# A nanobody against nucleoid-associated protein IAA97_09590

The starting design is a nanobody (VHH) that the model cannot place on its target with any confidence. That target is nucleoid-associated protein IAA97_09590 from Candidatus Ornithospirochaeta, possibly just one domain of it.

Target sequence: MFPNMNPFELMKTMGSIQSQMKTIKEELSKITATGSAGAGLVEATVNGEFMVQKITISDSAMAMNDKGAIEVLTASAINDAINKVKEKTEERSRELLQEIQRKN

Starting nanobody: QVQLQESGGGLVQPGGSLRLSCAASGSISSSTILGWYRQAPGKQREQVATILGGSKTSYADSVKGRFTISRDNAKNTVYLQMNSLKPEDTAVYYCNAFDYSSRGYGPESWGQGTQVTVSS

Co-folded model of the target and the binder:
């Protein structure tokens, strides 16, 4: 809401908002969570931007000699990691927005 | 949401046999991966046997040739036939299920476990 702002004040406010959004994105990208399937048969680590950081397939999973089983375990581990990182990023996003509101 | 219940554990002498059963309640599809895991005191839980689609199986090296996993789709039940049991097979055995749907893979489910004790 920017009623009665001159053009200079509006540009400064938009620049501050963009800078704050960039900081939030950077903070969230540093959050990670590790998900697993089959008690560690496959693990996956995902960050707050939902980029997969690492996948680890155990020797036991490889011994299944079953491409379909590996695909299922891997997808399950990734989804588990995504759900975990969603919870972490949602909590952190609320904290950051509250901090921004307090400063303003 | 799948609920799993193991049964068939007990005390058995070395060289003996047991058959574990895991009954599932709720929806299980042919894409579900079912498995048996075990945890001995002071050790991490480890995979014992896994089955996908009723015929694709995987076994831990320590149980190959002695244990057989099977599935009865009509009864929503998975079995673990354990032969030539050894004291090192002593553990709590857990059933596990992974399911897949059009919305992605559902949460994994664990049973409460059944104790298997192999001793003289």
């Amino acid at each position: 809401m920017f009623p009665n702002m001159n053009p200079f004040e509006l540009m400064k406010t938009m620049g501050s908002i963009q800078s704050q959004m960039k900081t939030i994105k950077e903070e969230l990208s540093k959050i990670t969570a590790t998900g697993s399937a089959g008690a560690g048969l496959v693990e996956a680590t995902v960050n707050g931007e939902f980029m997969v950081q690492k996948i680890t397939i155990s020797d036991s999973a490889m011994a299944m000699n079953d491409k379909g089983a590996i695909e299922v375990l891997t997808a399950s581990a990734i989804n588990d990691a995504i759900n975990k990182v969603k919870e972490k990023t949602e909590e952190r996003s609320r904290e950051l927005l509250q901090e921004i509101q307090r400063k303003n | 949401q799948v609920q799993l219940q193991e049964s068939g554990g007990g005390l058995v002498q070395p060289g003996g046999s047991l058959r574990l059963s895991c009954a599932a309640s709720g929806s299980i599809s042919s894409s579900t991966i079912l498995g048996w895991y075990r945890q001995a005191p002071g050790k991490q839980r480890e995979q014992v046997a896994t089955i996908l689609g009723g015929s694709k199986t995987s076994y831990a090296d320590s149980v190959k040739g002695r244990f057989t996993i099977s599935r009865d789709n009509a009864k929503n039940t998975v079995y673990l036939q354990m032969n030539s049991l050894k004291p090192e097979d002593t553990a709590v055995y857990y059933c596990n299920a992974f399911d897949y749907s059009s919305r992605g893979y559902g949460p994994e489910s664990w049973g409460q476990g059944t104790q298997v004790t192999v001793s003289s």

All structures and outcomes here are computer predictions, with binding judged from a modelled interface score. Residues are numbered sequentially along each chain, not by an antibody scheme. Every mutation is in the nanobody, and each variant is compared with the template, the best design so far.

## CDR3 and position 56

What does G to V at position 106, in CDR3, do?

Predicted binding is essentially unchanged, and the template stays. Valine adds bulk and restricts the backbone, but neither design docks convincingly.

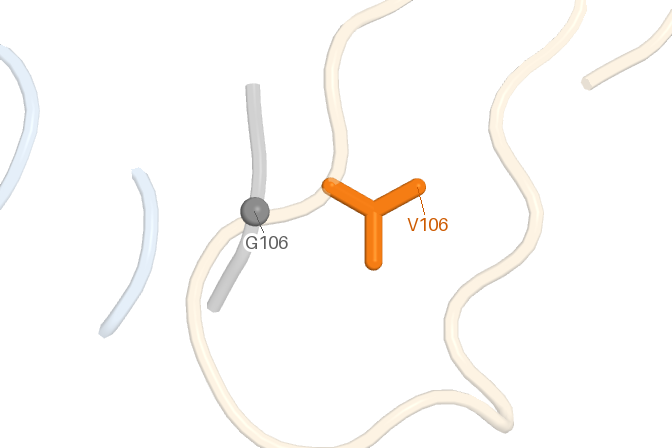
G to V at 106, with the old side chain gray and the new orange; target residues, blue in these close-ups, are too distant to appear. Throughout, dashed lines are the polar contacts of just the one model drawn; only those that persist from model to model count as bonds in the text.

How do N to G at position 96 and Y to V at position 105 fare together?

The variant is a poorer predicted binder. Both CDR3 side chains shrink, but without a reliable pose, contacts cannot explain the drop.

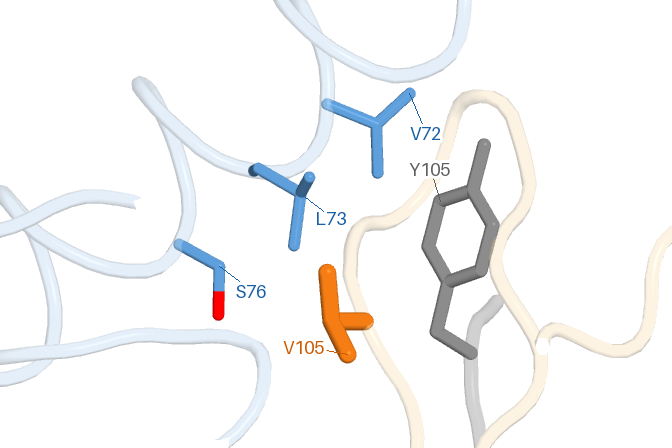
Y to V at 105 near target V72, L73 and S76, with the old binder overlaid on the new pose.

What about K to R at position 56, in CDR2, with F to V at position 98, in CDR3?

The pair is predicted to boost binding and becomes the template. A defined pose emerges: R56 rests against target D66 and forms a salt bridge with it, while V98 meets the helix residue V72. Charge pairing and a compact hydrophobic fit may both help, but this variant cannot separate them.

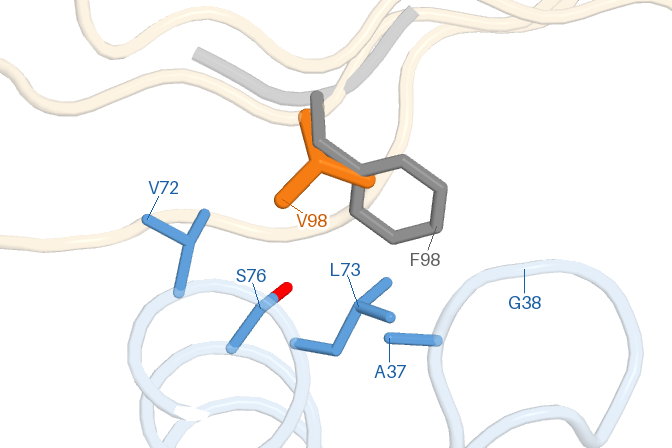
F to V at 98 beside target V72, L73 and S76.

Does E to D at position 108, in CDR3, matter?

The score hardly moves, so E108 stays. The shorter acid keeps the contact with target A37 and the hydrogen bond to the G38 backbone, adding another to the A39 backbone. Meanwhile, framework R45 loses touch with A39, which may offset the gain.

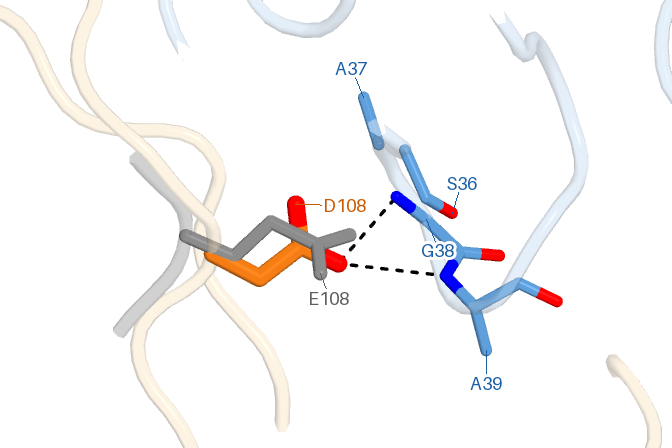
E to D at 108 beside target A37, G38 and A39.

## Positions 50, 98 and 106

What follows from T to D at position 50, in CDR2, with G to F at position 106?

This variant is far inferior by the score and cannot be placed reliably. In the template, T50 lies against target M64, and the G106 backbone hydrogen-bonds to target S76. Either mutation could be responsible, though a charge suits methionine's nonpolar surface poorly.

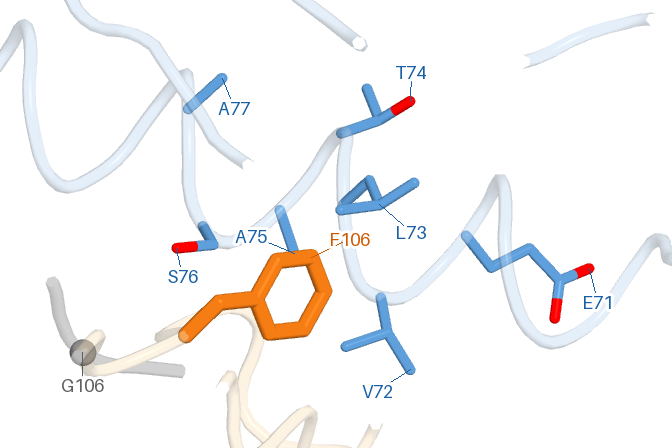
G to F at 106 near target V72, A75 and S76, overlaid on the template's pose.

And G to F at position 106 alone?

It is a much better predicted binder and becomes the template, which implicates D50 in the previous drop. F106 gives up the S76 hydrogen bond and makes no lasting target contact. However, binder Y105 now reaches target N79, while V98 leaves V72. Replacing flexible glycine may reshape CDR3 favorably.

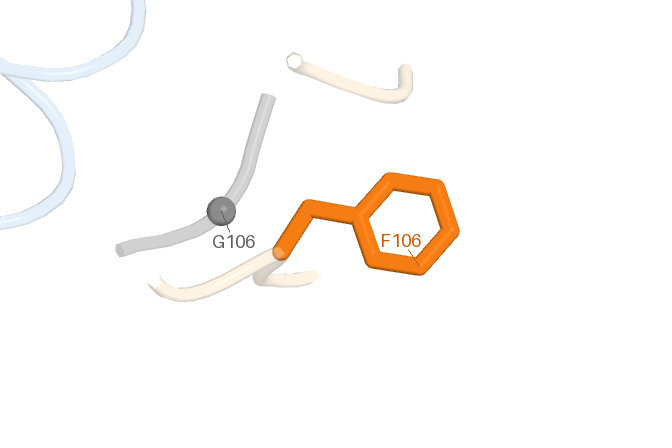
G to F at 106, with no target residue close enough to show.

What happens with V to F at position 98, restoring the original residue?

The reversal is predicted to diminish binding sharply. V98 sits against target L73 in this template, whereas F98 leaves no dependable pose. The ring probably crowds the helix, suggesting that valine contributed to the earlier paired gain.

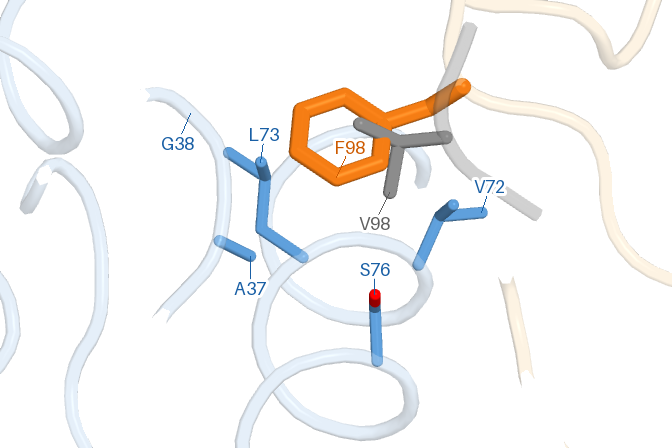
V to F at 98 beside target V72, L73 and S76.

## CDR2 and position 100

How does R to V at position 56 fare?

The variant is a much poorer predicted binder. Valine cannot form the salt bridge with target D66, and the nanobody docks differently, with V56 against V72. The charge pair may help set its orientation.

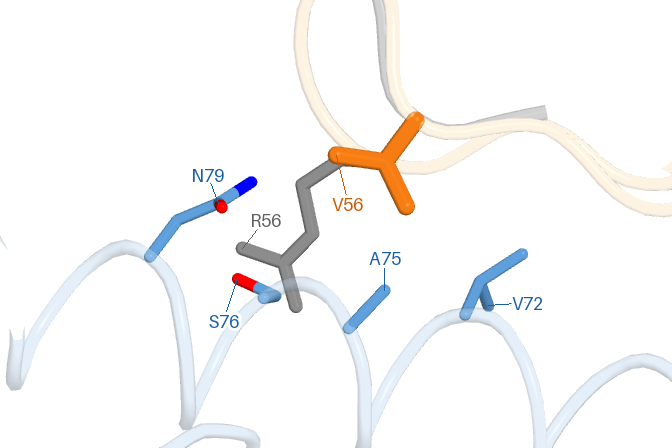
R to V at 56 near target V72, A75 and S76, with the old binder overlaid on the new pose.

What does S to L at position 58, in CDR2, bring?

By the score, it is greatly inferior. S58 nestles against target M64, and with leucine the docking becomes uncertain. Although leucine suits methionine chemically, there may be too little room.

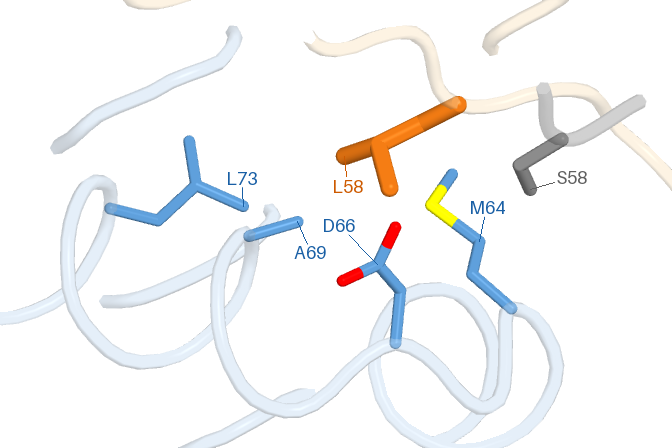
S to L at 58 near target M64, D66 and A69.

What is the effect of Y to D at position 100, in CDR3?

Predicted binding stays about level, and Y100 is retained. Tyrosine covers target V72 and A75, while aspartate reaches only V72. The ring and its A75 contact appear dispensable in this template.

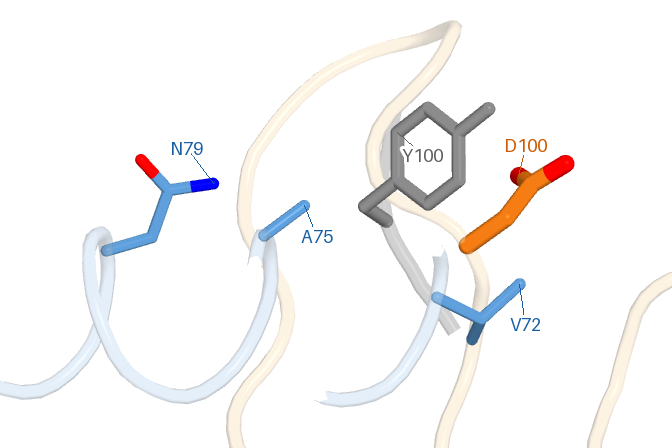
Y to D at 100 near target V72, A75 and N79.

What comes of L to N at position 52 with S to R at position 58, both in CDR2?

Together they are predicted to diminish binding greatly, and no clear pose remains. The template's L52 lies on target G68 and A69, an exposed bit of helix suited to a nonpolar partner, and S58 meets M64. Added polarity at 52, bulk and charge at 58, or both could be responsible.

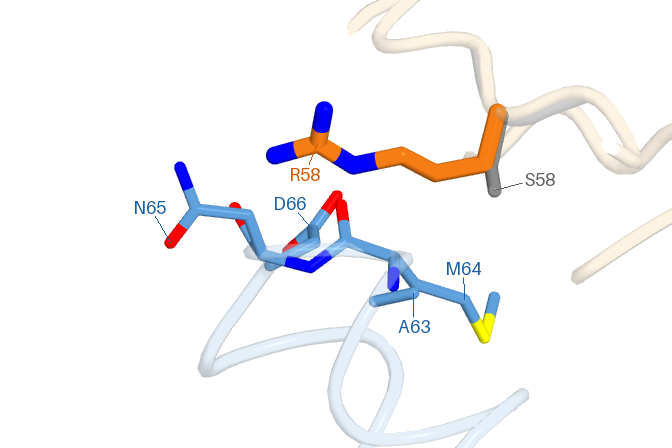
S to R at 58 near target M64, N65 and D66, overlaid on the template's pose.

How does Y to M at position 100 compare?

It makes a far poorer predicted binder. Tyrosine's contacts with target V72 and A75 give way to an uncertain pose. Since aspartate is tolerated, losing the ring is not enough to explain this.

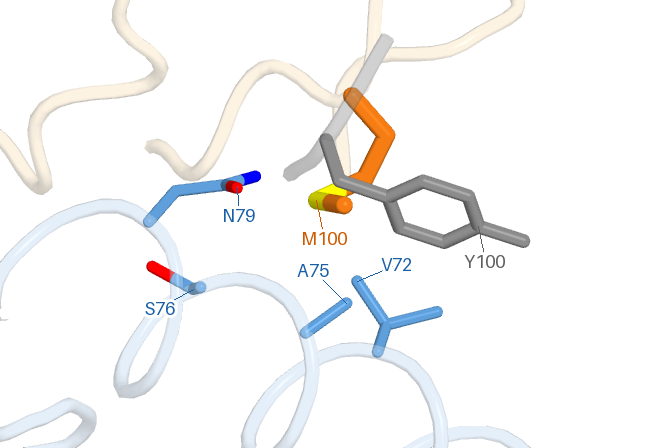
Y to M at 100 near target V72, A75 and S76.

## Across the three CDR loops

What does F to V at position 106 do?

The variant is superior by the score and becomes the template. Neither residue holds a steady target contact, but neighboring Y105 gains one with target D80, so the effect is probably indirect. Valine here made no difference in the starting design, suggesting that it helps only once the nanobody has a defined pose.

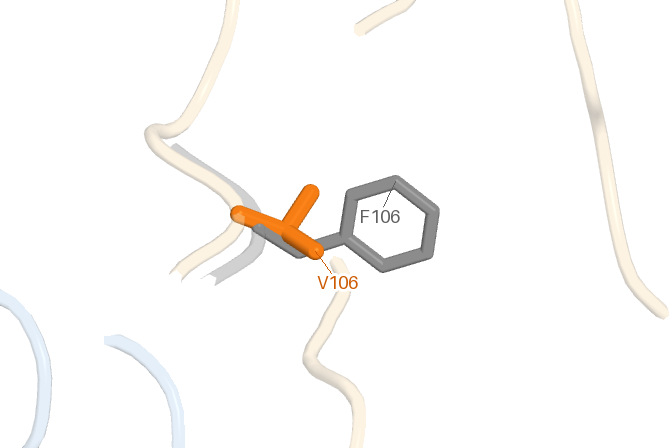
F to V at 106, with no target residue near enough to draw.

What about I to D at position 33, in CDR1?

Binding is predicted to diminish steeply. I33 fits against target A69, V72 and L73, and with aspartate the model no longer settles on a pose. Burying a charge against this hydrophobic patch is probably costly.

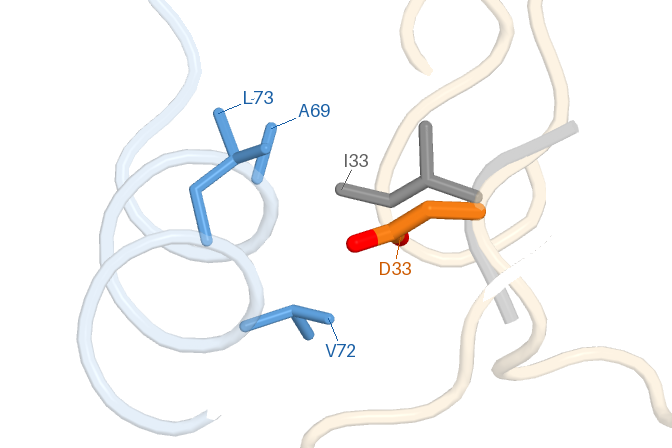
I to D at 33 beside target A69, V72 and L73.

How does E to D at position 108 fare on this template?

This time it yields a much poorer predicted binder. Both acids touch target A37 and hydrogen-bond to the G38 backbone, so these contacts do not account for the difference. A mutation that is neutral in one template need not be neutral in another.

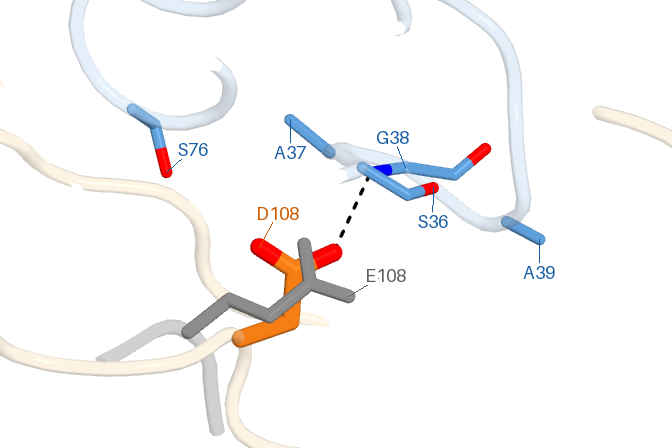
E to D at 108 beside target A37, G38, A39 and S76.

What results from R to T at position 56 with D to T at position 99, in CDR3?

The pair is inferior by the score. T56 only grazes target D66, losing the salt bridge, while residue 99 skims V72 and S76 both before and after. The lost charge pair is the likelier cause, consistent with valine at 56, though neither mutation is tested alone.

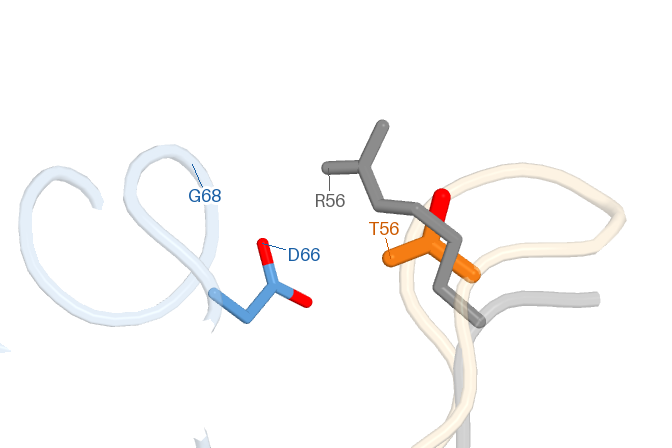
R to T at 56 near target D66 and G68.

What does Y to K at position 100 change?

It gives a poorer predicted binder. Lysine keeps the contact with target V72 but loses A75. Aspartate did likewise without penalty in an earlier template, so the missing contact is an incomplete explanation.

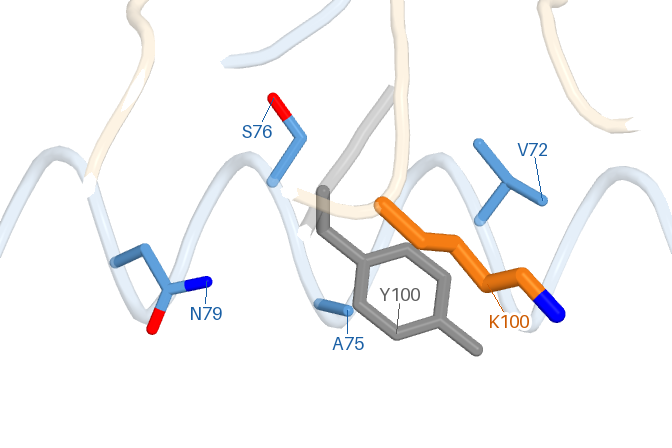
Y to K at 100 near target V72, A75 and S76.

What happens with S to G at position 58?

Glycine is predicted to diminish binding substantially. It removes the side chain that meets target M64, and the pose becomes unreliable. With leucine also disfavored, this spot seems to need a small side chain.

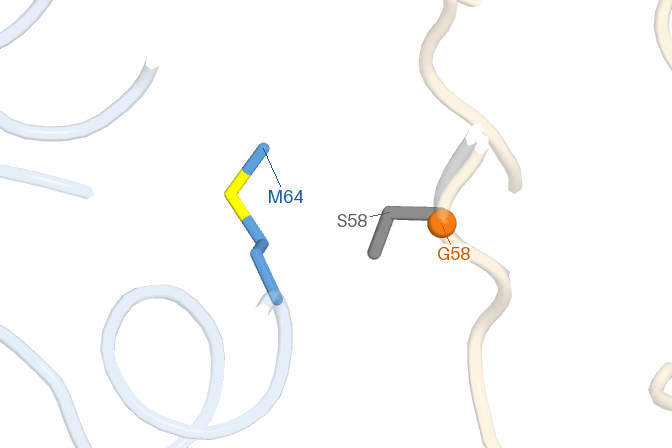
S to G at 58 beside target M64, overlaid on the template's pose.

## What this target wants from a binder

The best design carries K to R at position 56, F to V at position 98 and G to V at position 106. It is a far better predicted binder than the start, with a moderately confident interface.

Final nanobody: QVQLQESGGGLVQPGGSLRLSCAASGSISSSTILGWYRQAPGKQREQVATILGGSRTSYADSVKGRFTISRDNAKNTVYLQMNSLKPEDTAVYYCNAVDYSSRGYVPESWGQGTQVTVSS

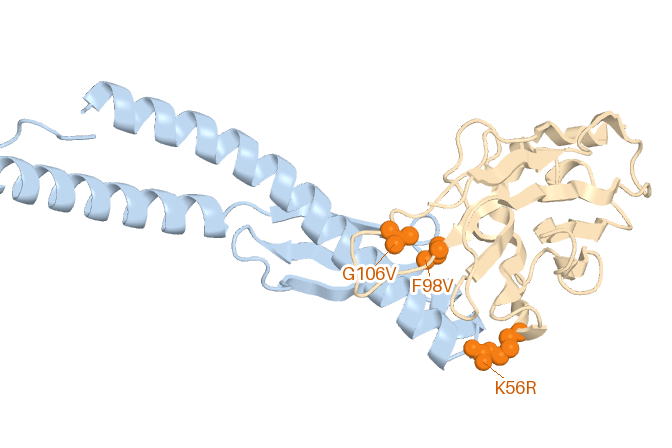
The final complex, with the target pale blue, the binder pale orange and the mutated side chains as orange spheres.

The predictions favor nonpolar side chains along the target's helix: binder I33 against A69, V72 and L73, L52 over G68 and A69, and compact V98 against L73. Y100 covers V72 and A75, though its substitutions follow no simple rule. Farther along, Y105 meets N79, D80 and N83 and hydrogen-bonds to D80, apparently helped by valine at 106.

Beside the helix, they favor arginine at 56 to pair with target D66, and small, uncharged S58 and T50 near M64. On the other flank, E108 touches target A37 and hydrogen-bonds to the G38 backbone. Framework residues Y37, R45, Q47 and W110 together cover target G38, A39 and L41, although no variant tests them.

The predictions argue against an acid at 33 and probably at 50, phenylalanine at 98, methionine or lysine at 100, and leucine or glycine at 58. They also disfavor giving up the salt bridge at 56 or, in the final design, shortening E108.